Substitutions in a minibinder against a HotDog ACOT-type domain-containing protein

The target was a HotDog ACOT-type domain-containing protein from Actinomycetes.

Target sequence: MSAPEIGMEVRHSRYVPYSHAHYAGNLVDGAYSLAAFGDVATEMCIRTDGDEGLFASYSDVQFKAPVRAGDCIEIIARLVRAGTRSREMEFEVRVIARGNPERSESAADLLDPPIVATTARGVVVVP

Starting binder sequence: SPGAAVLEEFVEISRRGEATKEKIEDYALRSAAVNSLYLHAKGYPADAIGDVISEAQIEELRAKHGSEMADEITKALQ

Predicted starting complex, target first:
């Protein structure tokens, strides 16, 4: 469908490689999540407008829990408002599995329920 | 774009472990402002620009970063 529908979602899944660990506890910087939001937003605008759009602003950015190297995450955009030339989205990163190197080098645990790690709101502008 | 330069600075601060809630909020504010002016220069209408940056954000920009950019954005919204 090529028209905006409020409530539409785009989801990406990623494994966060250990090469992204920059801090104690294998933390991944907050910019990683913001870049991932840009990617789901781009796909949303391709679906609604046939255009990648120009990501113009973030607001209400909340870091609720860490994202770590070794995490499997979902990144979700949901369309919450559509103006004439704007598309406003809510974003979320969820951690659905987490590496557990204390158990063994390659061990990981599934997380049920997932951990909500990062949320934000953003606006993309379309032609 | 000008907004990309602000994002790159924020990414670097974040990589050094220096990102705080205050710095993230400032990044969001500055990039919305820069992108609003960029969109205005590209001929986007005031209603689209108003979706990008709120009046509350414009006032925060004025308080924290001076009136020059805030006044330009206010004019663009009129």
């Amino acid at each position: 469908m090529s028209a905006p529908e409020i409530g539409m979602e785009v989801r990406h899944s990623r494994y966060v490689p250990y090469s992204h660990a920059h801090y104690a506890g294998n933390l991944v910087d907050g910019a990683y999540s913001l870049a991932a939001f840009g990617d789901v937003a781009t796909e949303m605008c391709i679906r609604t407008d046939g255009d990648e759009g120009l990501f113009a602003s973030y607001s209400d950015v909340q870091f609720k829990a860490p994202v770590r190297a070794g995490d499997c995450i979902e990144i979700i955009a949901r369309l919450v408002r559509a103006g004439t030339r704007s598309r406003e989205m809510e974003f979320e990163v969820r951690v659905i599995a987490r590496g557990n190197p204390e158990r063994s080098e390659s061990a990981a645990d599934l997380l049920d329920p997932p951990i909500v790690a990062t949320t934000a709101r953003g606006v993309v502008v379309v032609p | 774009s000008p907004g990309a330069a602000v994002l790159e600075e924020f990414v670097e601060i974040s990589r050094r472990g220096e990102a705080t809630k205050e710095k993230i909020e400032d990044y969001a504010l500055r990039s919305a402002a820069v992108n609003s002016l960029y969109l205005h220069a590209k001929g986007y209408p005031a209603d689209a620009i108003g979706d990008v940056i709120s009046e509350a954000q414009i006032e925060e920009l004025r308080a924290k970063h001076g009136s020059e950019m805030a006044d330009e954005i206010t004019k663009a919204l009129q």

All structures and binding outcomes described here were predicted by a model, and none was measured.

The first variant changed Ala32 to Lys in helix 2 of the starting binder, and computed binding went down sharply. The alanine had only grazed target Ala56 and Ser57, and with lysine the binder could not be placed reliably. A long, charged side chain probably did not fit so near that strand. The starting design remained the template, the base for further substitutions.

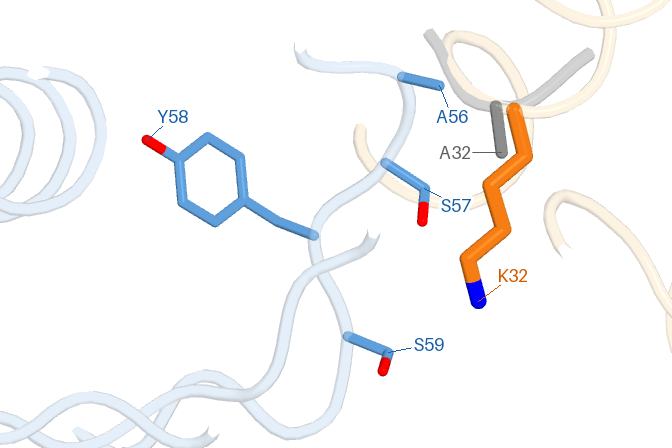
Ala32 to Lys beside target Ala56, Ser57 and Tyr58, with the old side chain in gray, the new one in orange and target residues in blue. These views use one predicted model apiece and draw its polar contacts as dashes; some don't hold up in repeat predictions, and the text doesn't count them.

Ser14 to Thr, in binder helix 1, left computed binding about the same. Both residues made a backbone hydrogen bond to target Tyr23, a contact that needs no particular side chain. The serine's packing against target Asp29 was lost at no evident cost, and the template kept Ser14.

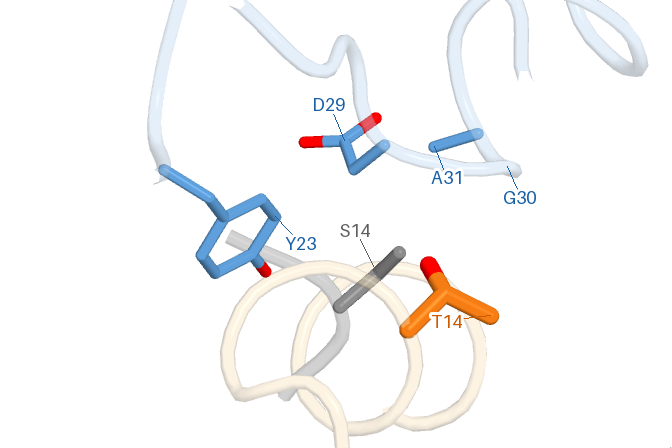
Ser14 to Thr, with target Tyr23, Asp29, Gly30 and Ala31.

Val11 to Arg, also in helix 1, was predicted to strengthen binding. Valine had rested against target Ala31, whereas the longer, positively charged arginine formed a salt bridge with target Asp39. Binder Phe10 gained packing against target Ala35 and Tyr58, as did binder Ile13 against target Ala31. These gains apparently outweighed the packing that binder Pro45 and Asp51 lost with target Arg85 and Arg81, respectively. This variant became the template.

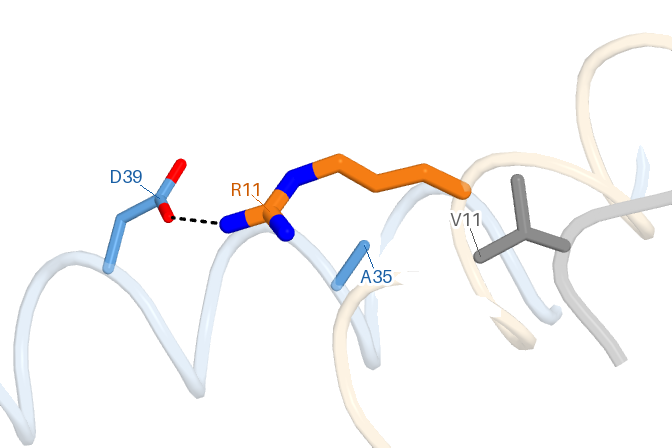
Val11 to Arg near target Ala35 and Asp39, with the old binder laid onto the new pose.

Changing the neighboring Phe10 to Leu was predicted to diminish binding. The aromatic ring had covered target Ala31, Leu34, Ala35 and Tyr58, but leucine reached only Ala31, suggesting that it was too small for this hydrophobic patch. Binder Leu7 also lost its packing against target Phe55, and binder Ala19 its backbone hydrogen bond to target Asp29. Phe10 was retained.

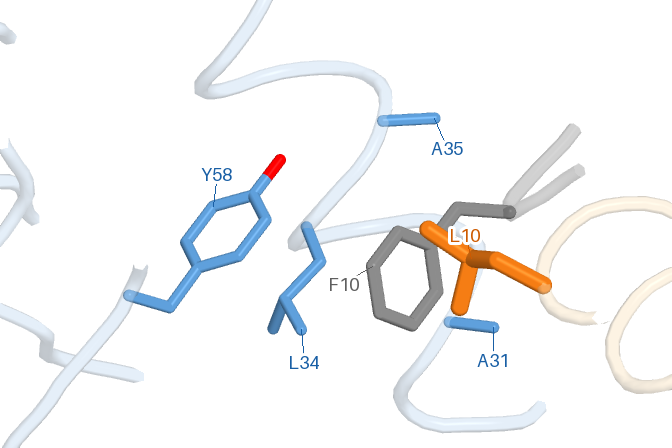
Phe10 to Leu, with target Ala31, Leu34, Ala35 and Tyr58.

The next variant combined Glu18 to Ile, in a binder loop, with Lys21 to Phe, in helix 2. Computed binding fell steeply. Glu18 had lain at the edge of target Tyr23 and Asp29, and Lys21 had leaned on target Phe63. With both charged residues made hydrophobic, no dependable complex was predicted, and the two effects could not be separated. The template was unchanged.

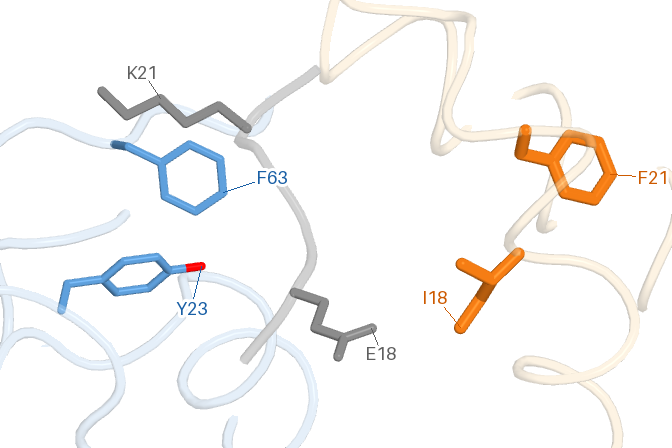
Glu18 to Ile and Lys21 to Phe near target Tyr23 and Phe63, with the variant laid onto the template's pose.

Ala19 to Lys in the same loop, together with Val52 to His in helix 3, was predicted to weaken binding greatly. Ala19 had made backbone hydrogen bonds to target Tyr23 and Asp29, while Val52 had packed against target Ala56 and made a backbone hydrogen bond to target Ser57. A bulkier, more polar histidine may have disturbed that strand contact, but the variant's placement was uncertain and the lysine could also have contributed. Neither was kept.

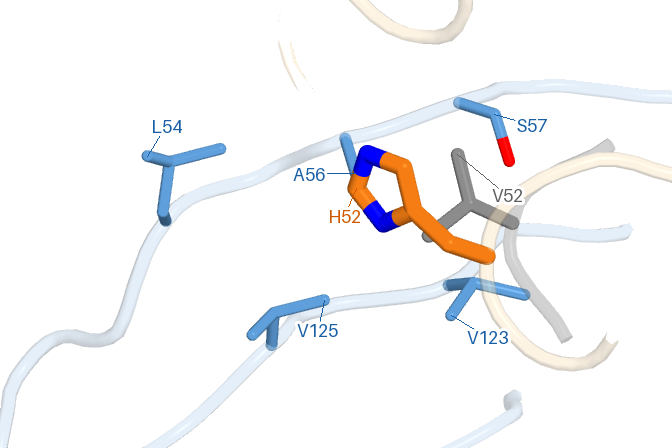
Val52 to His near target Leu54, Ala56, Ser57 and Val125, with the variant laid onto the template's pose.

With Gly3 to Ser in helix 1 and Ala32 to Pro in helix 2, computed binding dropped far below that of the template. Gly3 had only brushed target Leu54 and Phe55, and Ala32 in this template sat against target Ser57. No convincing binding mode remained. Proline lacks the amide hydrogen that a helix needs and may have distorted helix 2, although it was not tested alone. The pair was set aside.

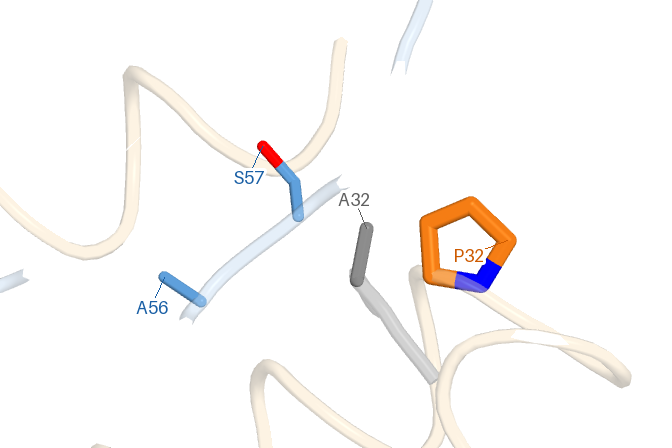
Ala32 to Pro, with target Ala56 and Ser57.

Lys21 to Ser and Asn35 to Ser, both in helix 2, made no appreciable difference to computed binding. Ser21 still touched target Phe63, and Ser35 preserved both the packing against target Ala56 and the hydrogen bond to its backbone, so a small polar residue seemed sufficient there. Binder Ile24 picked up contact with target Asp29, while binder Ala19 lost its backbone hydrogen bond to that residue. The template stayed as it was.

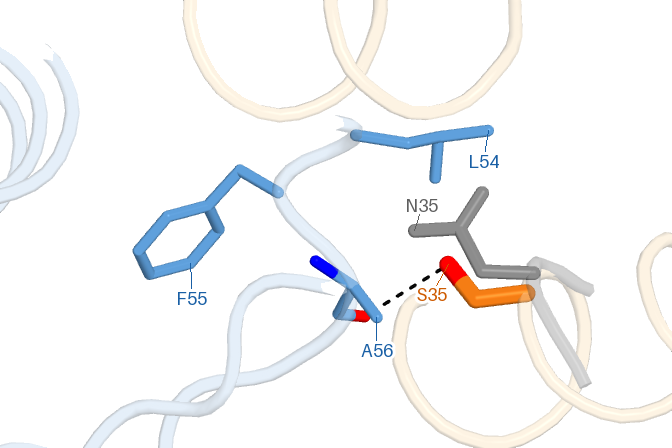
Asn35 to Ser, with target Leu54, Phe55 and Ala56.

Pairing Arg16 to Leu in helix 1 with Asp51 to Leu in helix 3 was predicted to diminish binding severely. Arg16 had scarcely reached target His22, whereas Asp51 had formed a salt bridge with target Arg81 and a hydrogen bond with target Ser86. Leucine can form neither, making position 51 the likelier cause, though there was no trustworthy structure of the variant to check. Both substitutions were dropped.

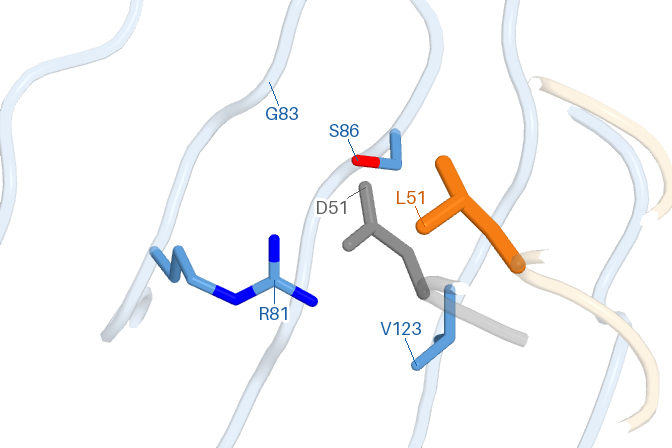
Asp51 to Leu, with target Arg81, Gly83, Ser86 and Val123.

Ile13 to Leu in helix 1 and Leu39 to Arg in helix 2 together sent computed binding down sharply. Ile13 had contacted target Ala31, and Leu39 target Val125. The variant found no well-defined position on the target and was not carried forward. Putting a charge against the nonpolar valine was a plausible cause, but the milder change at position 13 could not be excluded.

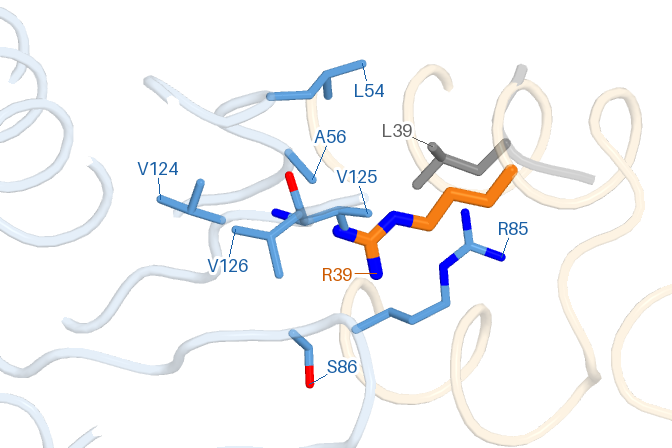
Leu39 to Arg near target Leu54, Arg85 and Val125, with the variant laid onto the template's pose.

A variant carrying Asn35 to Lys in helix 2 and Tyr44 to Phe in the following loop was predicted to bind much more weakly. Asn35 had hydrogen-bonded to the backbone of target Ala56, and Tyr44 had lain against target Arg85 and Val125. Lysine may have been too long for a site that accepted asparagine and serine, or the tyrosine hydroxyl may have mattered. The modelled complex was too uncertain to tell, and the template stood.

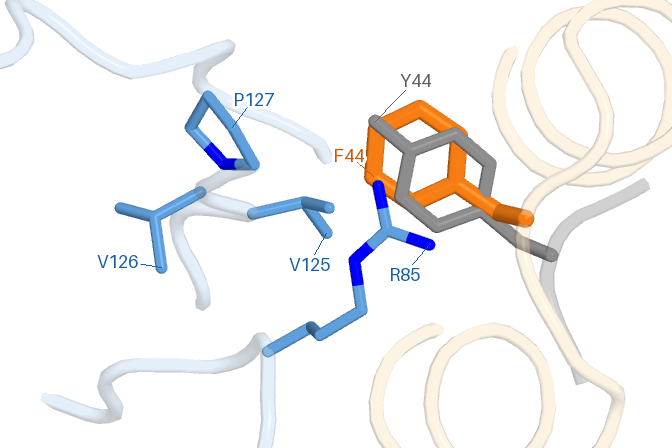
Tyr44 to Phe, with target Arg85, Val125, Val126 and Pro127.

After the loop substitution Glu18 to Asp, computed binding was essentially unchanged. Both acidic residues made only marginal contact with target Tyr23 and Asp29, so shortening the side chain probably altered little. The template retained Glu18.

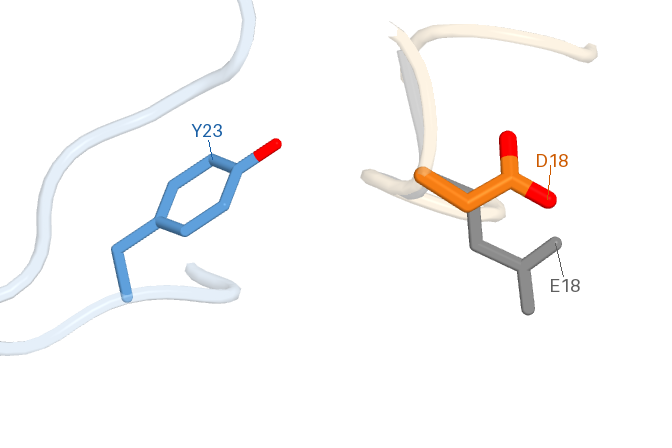
Glu18 to Asp, with target Tyr23.

Pro45 to Trp, in the loop after helix 2, was predicted to weaken binding. Proline had lightly touched target Arg85, while tryptophan found no consistent partner despite its size. The backbone hydrogen bond from binder Ala19 to target Asp29 also disappeared. These contacts did not fully explain the result, though proline's rigidity may have helped shape the loop. Pro45 stayed.

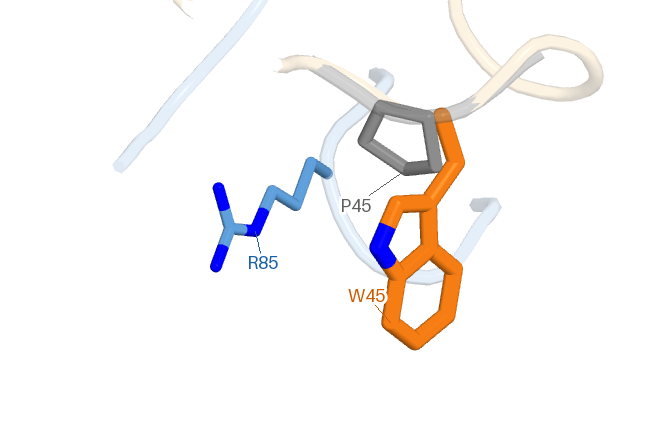
Pro45 to Trp, with target Arg85.

Leu7 to Phe in helix 1, combined with Ser31 to Phe in helix 2, was predicted to boost binding greatly. Ser31 had hardly touched target Ala56, but Phe31 lay along target Phe55, Ala56, Ser57 and Tyr58. The binder shifted, and its residue 7 moved from target Gly38 and Phe55 to target Ala31. Binder Ser14 gained packing and a hydrogen bond with target Asp29. Binder Arg11 exchanged its salt bridge with target Asp39 for packing against target Ala31, and binder Phe10 left target Ala35 and Tyr58. Covering the strand with an aromatic ring plausibly helped offset those losses, but neither substitution was tested alone. This variant became the template.

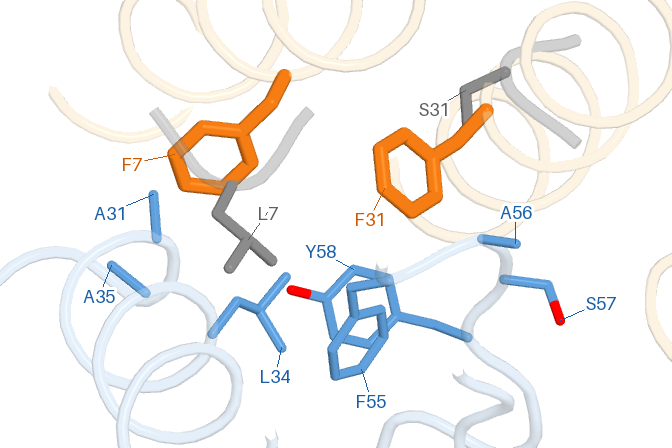
Leu7 to Phe and Ser31 to Phe near target Ala31, Leu34 and Phe55 through Tyr58, with the old binder laid onto the new pose.

With Phe31 to Ile and Ala32 to Leu, adjacent in helix 2, computed binding went down steeply. Phe31 had spanned target Phe55 through Tyr58, with Ala32 just reaching target Ala56 and Ser57, and the variant had no reliable bound arrangement. Loss of the ring, crowding by leucine or both could have been responsible. Crowding would agree with the earlier result for lysine at position 32. Neither substitution was adopted.

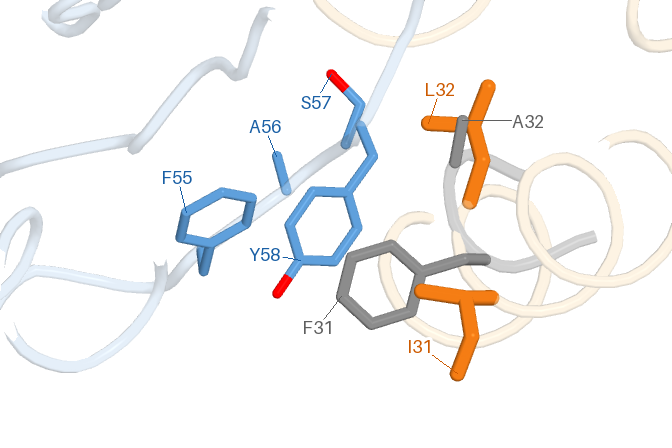
Phe31 to Ile and Ala32 to Leu, with target Phe55, Ala56, Ser57 and Tyr58.

Arg16 to Lys in helix 1 and Ile24 to Thr in helix 2 raised computed binding. Residue 16 still only skimmed target Tyr23, and residue 24 still rested on target Val61 and Phe63, so their own contacts did not explain the gain. Elsewhere, binder Phe7, Ala28 and Ala32 gained packing against target Leu34, Tyr58 and Ser57, respectively, while binder Tyr27 lost its packing against target Tyr58. The pair may have let the helices settle more closely, and both substitutions entered the template.

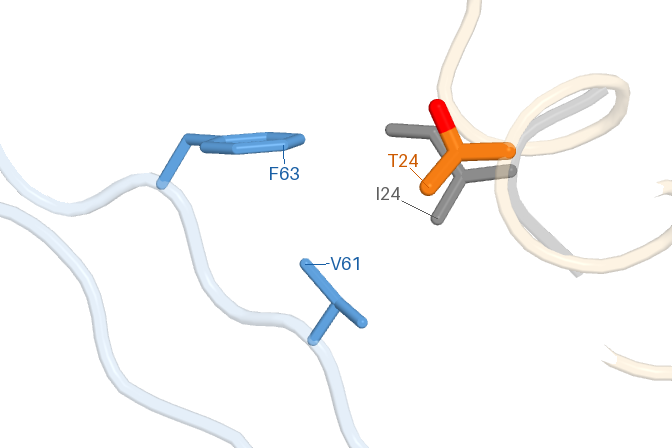
Ile24 to Thr, with target Val61 and Phe63.

That variant was the best overall, with computed binding far above that of the starting design. It carried Leu7 to Phe, Val11 to Arg, Arg16 to Lys, Ile24 to Thr and Ser31 to Phe.

Final binder sequence: SPGAAVFEEFREISRKGEATKEKTEDYALRFAAVNSLYLHAKGYPADAIGDVISEAQIEELRAKHGSEMADEITKALQ

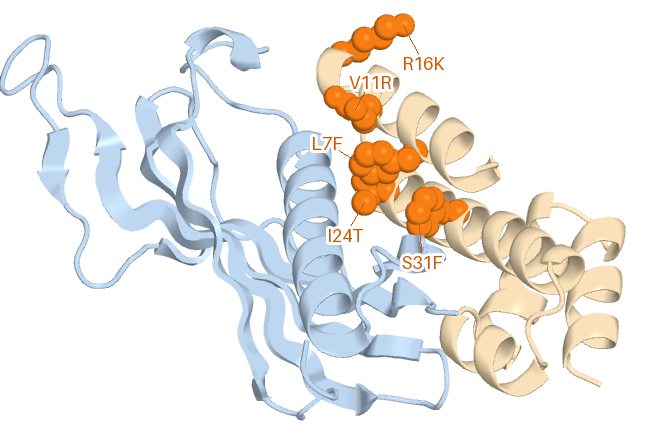
The whole final complex, with the target in pale blue, the binder in pale orange and the side chains that differ from the start as orange spheres.

The predictions favored aromatic side chains at binder positions 7, 10 and 31, which together covered target Ala31, Leu34 and Ala35 and the strand from Phe55 to Tyr58. Beside that strand they favored alanine at binder position 32 and a short hydrogen-bonding residue, asparagine or serine, at 35. Arginine was preferred to valine at binder position 11, although its salt bridge did not survive the shift in pose. Serine or threonine served at binder position 14, next to target Tyr23, and binder Thr24 met target Val61 and Phe63. At the other end, the best design kept binder Tyr38, Leu39, Tyr44 and Val52 over the nonpolar surface of target Leu54, Ala56 and Val125, with the acidic binder Asp51 paired to target Arg81 and Ser86.

The predictions disfavored shrinking binder Phe10 to leucine, placing lysine at position 32 and replacing Pro45 with tryptophan. With less certainty, because the substitutions came in pairs, they also argued against proline or leucine at 32, long positive side chains at 35 or 39, histidine at 52, hydrophobic residues at 18 and 21, and removing the ring at 31 or the acid at 51.